# Antibody substitutions against Modifier of suppressor tRNAs

The target is Modifier of suppressor tRNAs, or possibly one domain of it: MTNVDKSHIRYLFSLVDDFLQDIKPKYIGKEVRLTHTRGYYKHIIEDVILRKGELCFKVCNYLEDGTYAGSQMVHDDKIIWMNIE

The starting binder is an antibody Fv: VH: EVQLVESGGGLVQPGGSLRLSCAASGFTFSDSEMNWVRQAPGKGLEWVGEIFDESSDYTTHYAESVKGRFTISRDDSKNSLYLQMNSLKTEDTAVYYCARMVWSQRGELYYESGFDPWGQGTTVTVSS VL: DIVMTQTPLSLSVTPGQPASISCKSSQSLLNSDGINELNWVLQKPGQSPQRLIYEASNRASGVPDRFSGSGSGTDFTLKISRVEAEDVGVYYCMQGFRLPTFGQGTKLEIK

Modelled complex:
Amino acid sequence: MTNVDKSHIRYLFSLVDDFLQDIKPKYIGKEVRLTHTRGYYKHIIEDVILRKGELCFKVCNYLEDGTYAGSQMVHDDKIIWMNIE
Amino acid sequence: EVQLVESGGGLVQPGGSLRLSCAASGFTFSDSEMNWVRQAPGKGLEWVGEIFDESSDYTTHYAESVKGRFTISRDDSKNSLYLQMNSLKTEDTAVYYCARMVWSQRGELYYESGFDPWGQGTTVTVSS
Amino acid sequence: DIVMTQTPLSLSVTPGQPASISCKSSQSLLNSDGINELNWVLQKPGQSPQRLIYEASNRASGVPDRFSGSGSGTDFTLKISRVEAEDVGVYYCMQGFRLPTFGQGTKLEIK
Repeated sequence: MTNVDKSHIRYLFSLVDDFLQDIKPKYIGKEVRLTHTRGYYKHIIEDVILRKGELCFKVCNYLEDGTYAGSQMVHDDKIIWMNIE
Repeated sequence: EVQLVESGGGLVQPGGSLRLSCAASGFTFSDSEMNWVRQAPGKGLEWVGEIFDESSDYTTHYAESVKGRFTISRDDSKNSLYLQMNSLKTEDTAVYYCARMVWSQRGELYYESGFDPWGQGTTVTVSS
Repeated sequence: DIVMTQTPLSLSVTPGQPASISCKSSQSLLNSDGINELNWVLQKPGQSPQRLIYEASNRASGVPDRFSGSGSGTDFTLKISRVEAEDVGVYYCMQGFRLPTFGQGTKLEIK
């Protein structure tokens, strides 16, 4: 494996990181619903990462009293983009 | 025919390890959220843990009694669910069932609706 | 964890008579969309558990109409209008509101 091959791959990863930093403000803090749900939770997007070529969202769950009740990673097809207002 | 078949149970000493398997057929396993439930001899049912599908990044959750000792995993290409049990205690002696989570659809939303089917169970005995 | 408490723990019934089992949860199981995430499970002697009632009052496929579930919030009831010999086993309530937990079970016997 040559040094040229490794530097090209490192550059690609830096572009992915820049992309993620650019799009995070569009999603972080947004309240959503999940397609598969139980109980009563408020779901807030806390992070966005790239996994296997797809965007994957870290969704934090909160009880009615604001207590943190865990998180999960979900793909877009598990999110319902609702108008909260 | 929708089926779940557990295997891998046996006798093991305290502190030992054991890996259980659950073979699924008759439904789209890769779209399903799966669970492990156990039943100690002469006792009631106790939920052990769950694993979600790929689009929920295979998220797992565990009962406090097994957290840190048990690991749930799956292989969708083999329609198989696994339970890795480490640091076994005599209290872990039970019949172990795998079960599929059921969801009731109302529009775009799916609500928890119990477990169906259940496997036949596999027996784990932890004894000196 | 949500604690599920069943009463009675044991029940002996003459065939053809009704039976009633209570399940109480330590917190409300009513979700944000007005659905009670409470299930009933039957385990017949020597068999695996089987789904009986979901969302407090809906019968699972193949469950006879002599079984009915009712209740809301923290108080739930399973009723069998006319007990038959095939109804013997242990009945569990199970909440799906959080990480699942079961009641202790109610053993139903024929006298």

The site centres on a target loop running from Arg33 to Tyr40. It also takes in strand residues, including Arg51 and Ser71 to Val74, along with His75, Ile80 and the helical Lys78. Its arginines and lysine offer positive charge, while the loop offers backbone groups for hydrogen bonding.

Binder residues are marked VH (heavy chain) or VL (light chain), and numbering is sequential along each chain. Each mutant is compared with the parent, the best design so far. All structures and outcomes here are computed predictions, and none has been checked by experiment.

## VH p.Tyr110Val

Q: VH Tyr110 in CDR-H3 pairs its backbone with target Thr35 and Thr37 and rests against Thr35 and His36. What happens with valine?

A: The substitution is predicted to be harmful. No reliable binding pose emerges, so the cause is uncertain, but a short, branched side chain may support the backbone pairing less well than a broad ring.

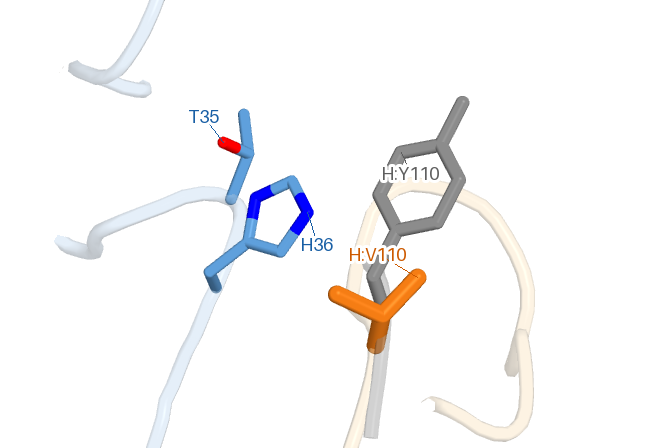
VH p.Tyr110Val beside target Thr35 and His36, with the old side chain gray, the new one orange and target residues blue. These views use one predicted model apiece and draw its polar contacts as dashes; the text goes by what most predictions agree on, which may be fewer bonds.

## VL p.Asn31Leu

Q: VL Asn31 in CDR-L1 only grazes target Gly39. How does leucine, similar in size but nonpolar, fare?

A: It is predicted to be very harmful, and the mutant cannot be placed on the target with confidence. So faint a contact does not explain the loss, though the polar amide might help shape CDR-L1.

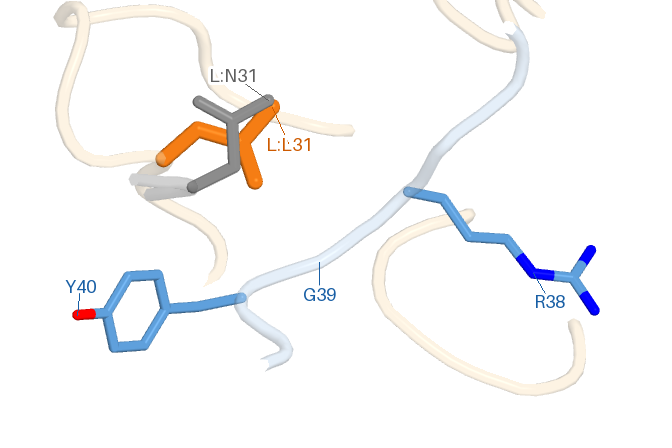
VL p.Asn31Leu laid onto the parent's pose, with target Arg38, Gly39 and Tyr40.

## VL p.Glu37Phe

Q: VL Glu37 in CDR-L1 makes glancing contact with target Thr37, Arg38 and Gly39. What does an aromatic ring do here?

A: Phenylalanine is predicted to be helpful, and this mutant becomes the parent. The ring settles against that same stretch. Elsewhere, VH Glu108 meets target Ile80, and VH Glu112 pairs its backbone with target Thr37. A flat, nonpolar face probably covers the loop better than a carboxylate, which is costly to shield from water.

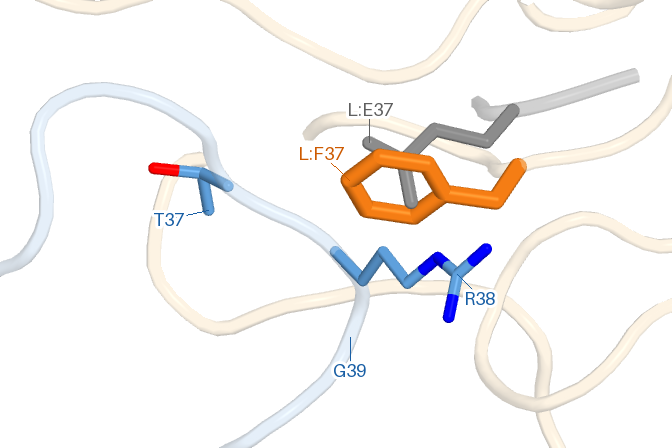
VL p.Glu37Phe with target Thr37, Arg38 and Gly39.

## VL p.Phe37Tyr

Q: VL Phe37 now lies across target Thr37, Arg38 and Gly39. What comes of adding a hydroxyl?

A: This small addition is predicted to be very harmful, so phenylalanine stays. Tyrosine hydrogen-bonds to target Thr37 and still touches Thr37 and Arg38, but no longer covers Gly39. VH Tyr110 gains a hydrogen bond to target Thr37, while VH Tyr111 loses its packing there and VL Asp33 loses its salt bridge to target Arg33. Making room for the hydroxyl may unsettle the neighbouring contacts.

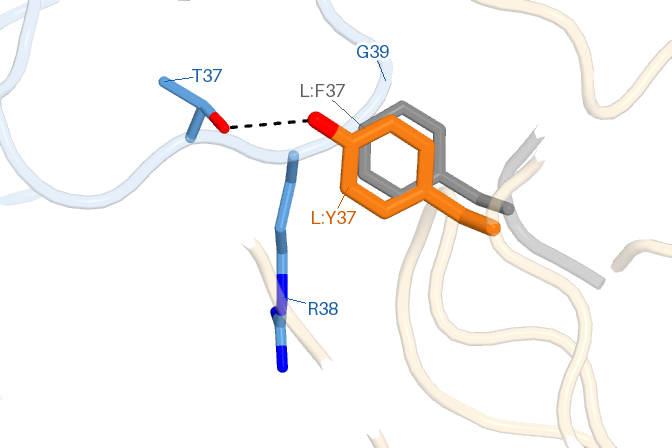
VL p.Phe37Tyr beside target Thr37, Arg38 and Gly39.

## VH p.Phe52Tyr

Q: VH Phe52 in CDR-H2 just brushes target Arg38. How is a hydroxyl received on this ring?

A: Here it is predicted to be harmless, with no clear gain, and the parent stands. Tyrosine hydrogen-bonds to target Arg38, which also picks up contacts from VH Trp103 and VL Arg98. The new polar bonds may merely replace bonds to water.

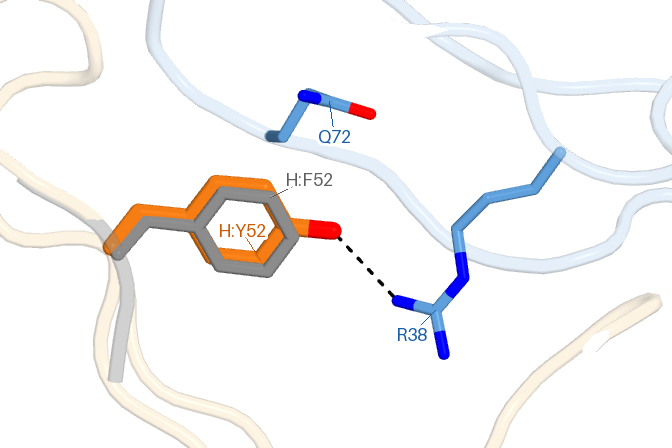
VH p.Phe52Tyr with target Arg38 and Gln72.

## VL p.Phe97Glu

Q: VL Phe97 in CDR-L3 sits against target Gly39, and their backbones share a hydrogen bond. What if the ring becomes an acid?

A: The predicted effect is harmful. Glutamate preserves those contacts, but VH Glu33 switches its salt bridge from target Lys78 to Arg38, and VH Phe52 meets target Gln72. The contacts give no clear cause, though losing nonpolar cover beside the loop is a plausible one.

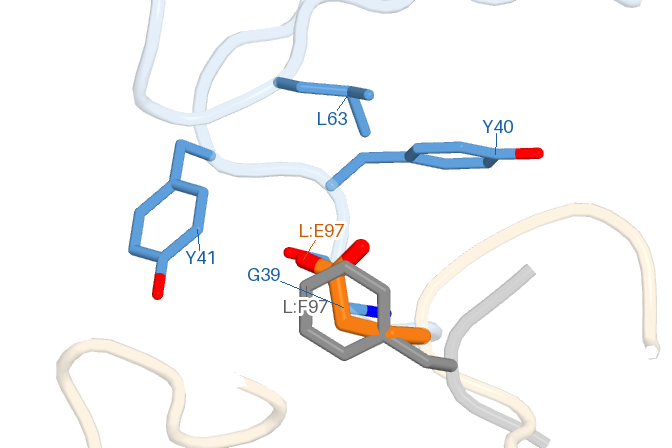
VL p.Phe97Glu with target Gly39, Tyr40, Tyr41 and Leu63.

## VH p.Glu33Tyr

Q: VH Glu33 in CDR-H1 forms a salt bridge with target Lys78. What follows when tyrosine takes its place?

A: The exchange is predicted to be helpful and is carried forward. Tyrosine packs against target His36 and Lys78, although VH Ser55 loses its packing on that lysine. A ring can lie against both histidine and the hydrocarbon stem of lysine, which may be worth more than the charge pair, especially with VH Asp53 available to balance the lysine.

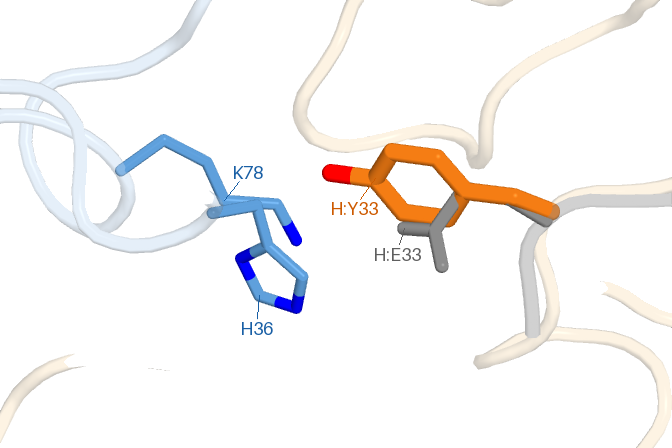
VH p.Glu33Tyr with target His36 and Lys78.

## VH p.Glu108Val

Q: In this parent, VH Glu108 in CDR-H3 only skims target Thr35 and Ile80. Does a small hydrophobic residue change anything?

A: Valine is predicted to be harmless but is not adopted. It touches the same residues just as lightly, suggesting that neither side chain contributes much.

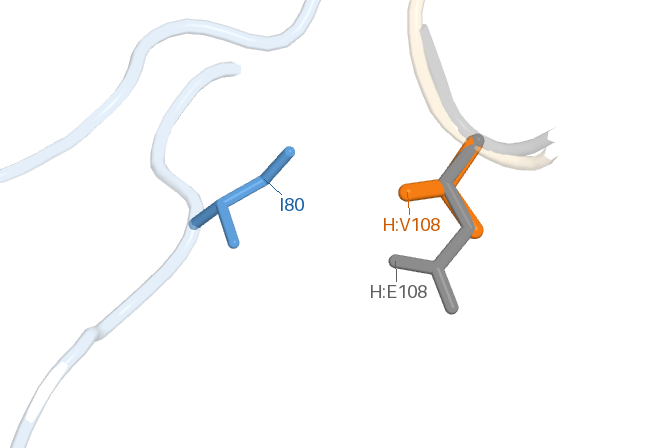
VH p.Glu108Val near target Ile80.

## VH p.Asp57Asn

Q: VH Asp57 in CDR-H2 forms a salt bridge with target Arg51 and nestles against Arg51, Cys56 and Met73. What does removing its charge do?

A: The prediction is neutral, leaving the parent in place. Asparagine hydrogen-bonds to target Arg51 and stays against Met73, while VL Phe37 slips off target Gly39. A similarly shaped polar group seems able to stand in for the acid.

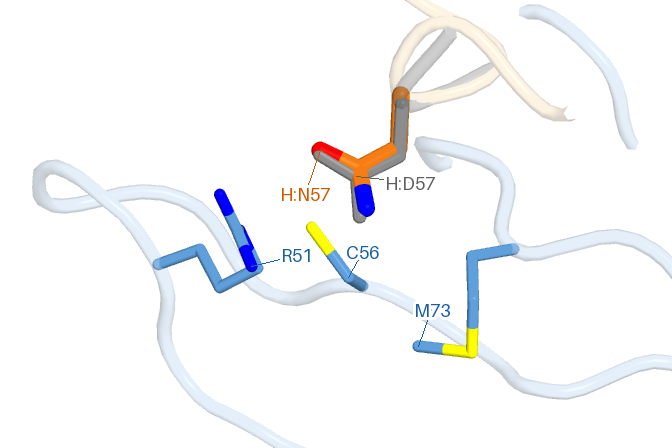
VH p.Asp57Asn with target Arg51, Cys56 and Met73.

## VH p.Leu109Asp

Q: VH Leu109 in CDR-H3 leans on target Arg33, Thr35 and Ile80. How does aspartate fare next to that arginine?

A: Aspartate is predicted to be harmful. It forms a salt bridge with target Arg33 but gives up leucine's packing, and VH Asp57 loses contact with target Cys56. The charge pair probably cannot repay the loss of nonpolar contact.

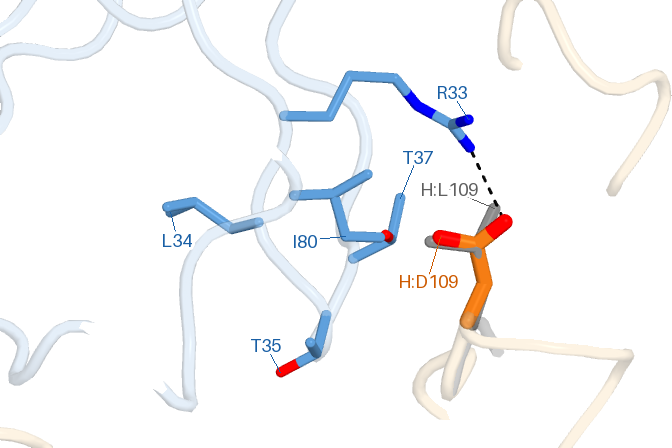
VH p.Leu109Asp with target Arg33, Leu34, Thr35, Thr37 and Ile80.

## VH p.Glu54Ser

Q: VH Glu54 in CDR-H2 scarcely reaches target His75. What happens when it shrinks to serine?

A: This substitution is predicted to be harmless, and the parent is unchanged. Serine has the same marginal contact, as might be expected at a position facing mostly solvent.

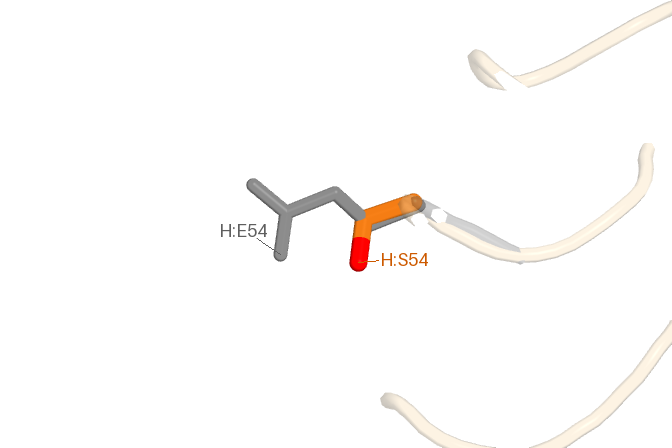
VH p.Glu54Ser, with no target residue close enough to be drawn.

## VH p.Leu109Tyr

Q: VH Leu109 still rests on target Arg33, Thr35 and Ile80. What about a larger, aromatic side chain?

A: Tyrosine comes out as neutral in the prediction, so leucine remains. The ring packs against target Arg33 and Ile80, though not Thr35, and VH Ser55 regains contact with target Lys78. Together with the aspartate mutant, this suggests that nonpolar bulk matters here more than exact shape.

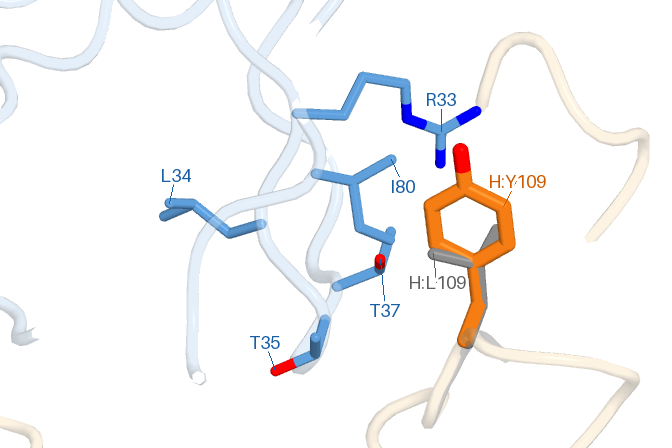
VH p.Leu109Tyr with target Arg33, Leu34, Thr35, Thr37 and Ile80.

## VH p.Glu54Arg

Q: VH Glu54 lies at the fringe of the site, lightly touching target His75. What does reversing its charge do?

A: The reversal is predicted to be harmless and is not kept. Arginine finds a salt bridge with the target's own Glu54. Since glutamate, serine and arginine fare alike, that bridge is probably too exposed to add much.

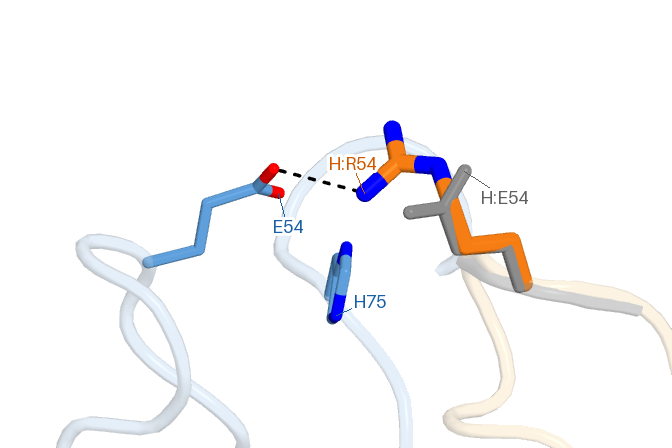
VH p.Glu54Arg with target Glu54 and His75.

## VH p.Tyr33Asn

Q: VH Tyr33 lies against target His36 and Lys78. How does a smaller polar residue compare?

A: Asparagine is predicted to be very harmful. It makes no stable contact with the target. Packing also disappears between VH Ser55 and target His75, VH Tyr110 and target Thr35, and VL Phe37 and target Thr37. A salt bridge from VH Glu54 to target Lys52 and contact between VH Ser55 and target Lys78 do not compensate. Asparagine seems too short for a gap that glutamate reaches across and tyrosine fills.

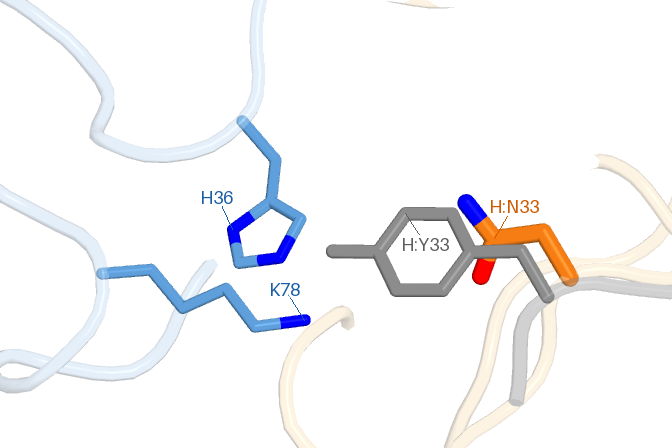
VH p.Tyr33Asn with target His36 and Lys78.

## VL p.Asp33Phe

Q: VL Asp33 in CDR-L1 pairs its charge with target Arg33. What results from putting a ring there?

A: Phenylalanine is predicted to be harmless, without displacing the parent. It packs against the same arginine, and VH Ser55 again meets target Lys78. Arginine's flat, charged group can suit either an acid or a ring, and here the trade appears even.

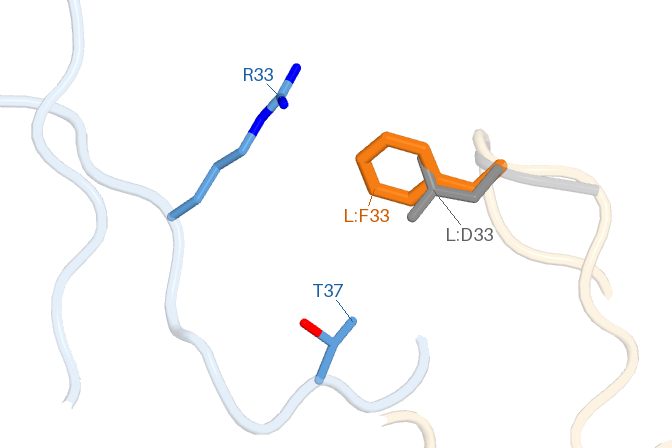
VL p.Asp33Phe with target Arg33 and Thr37.

## VL p.Phe97Lys

Q: VL Phe97 holds target Gly39 through packing and a backbone hydrogen bond. What does a positive charge do in its place?

A: Lysine is predicted to be harmful. It keeps those contacts and adds a salt bridge to target Glu64, so the contacts alone do not explain the result. With either charge faring worse, the nonpolar ring itself is probably what counts.

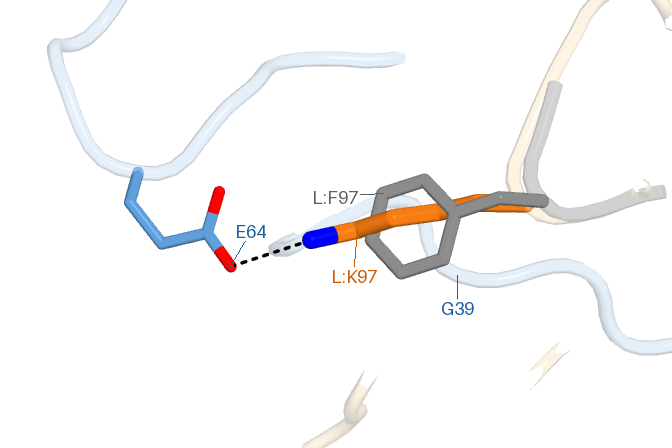
VL p.Phe97Lys with target Gly39 and Glu64.

## VL p.Arg98Thr

Q: VL Arg98 in CDR-L3 stretches along target Tyr40 and Leu63. How does a short, uncharged threonine compare?

A: It is predicted to be helpful, making this mutant the parent. Threonine keeps the packing against target Tyr40 and lets go of Leu63. No new contact explains the gain, but removing a flexible, positive side chain near an arginine-bearing loop may lower the cost of binding.

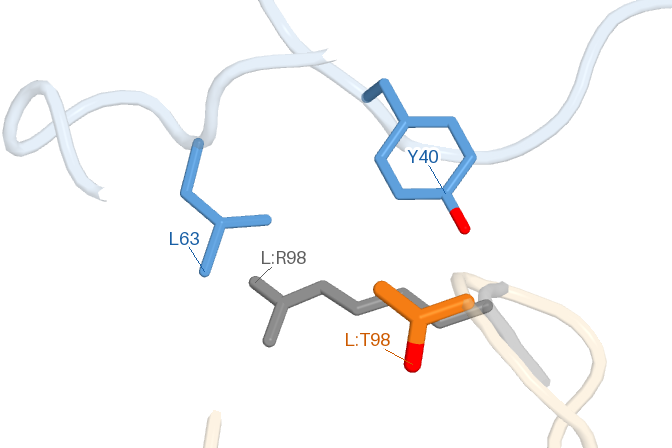
VL p.Arg98Thr with target Tyr40 and Leu63.

## The design with VH p.Glu33Tyr, VL p.Glu37Phe and VL p.Arg98Thr

The best design in the series carries these three substitutions: VH: EVQLVESGGGLVQPGGSLRLSCAASGFTFSDSYMNWVRQAPGKGLEWVGEIFDESSDYTTHYAESVKGRFTISRDDSKNSLYLQMNSLKTEDTAVYYCARMVWSQRGELYYESGFDPWGQGTTVTVSS VL: DIVMTQTPLSLSVTPGQPASISCKSSQSLLNSDGINFLNWVLQKPGQSPQRLIYEASNRASGVPDRFSGSGSGTDFTLKISRVEAEDVGVYYCMQGFTLPTFGQGTKLEIK

Its interface is modelled with confidence and is predicted to be far better than that of the start.

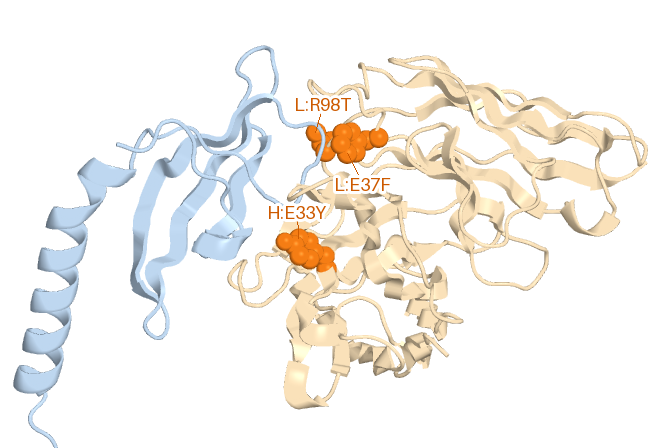
The whole final complex, with the target pale blue, the binder pale orange and side chains that differ from the start as orange spheres.

## What this target wants from a binder

The predictions favor backbone pairing with the target's central loop, surrounded by aromatic packing. VH Tyr110 pairs with target Thr35 and Thr37, VH Glu112 with target Thr37, and VL Phe97 with target Gly39. Around them, the preferred side chains are tyrosine at VH 33 and VH 110, phenylalanine at VL 37 and VL 97, and leucine or tyrosine at VH 109. Threonine is favored over arginine at VL 98.

In the final model, VH Glu50 and VH Asp53 form salt bridges with target Arg38 and Lys78 respectively, though no mutant tests them. Charge looks optional at VH 54, VH 57, VH 108 and VL 33.

The predictions argue against shrinking VH Tyr33 or VH Tyr110, adding a hydroxyl to VL Phe37, and replacing VL Asn31 with leucine. They also disfavor an acid at VH 109 and either charge at VL 97, even when a new salt bridge forms.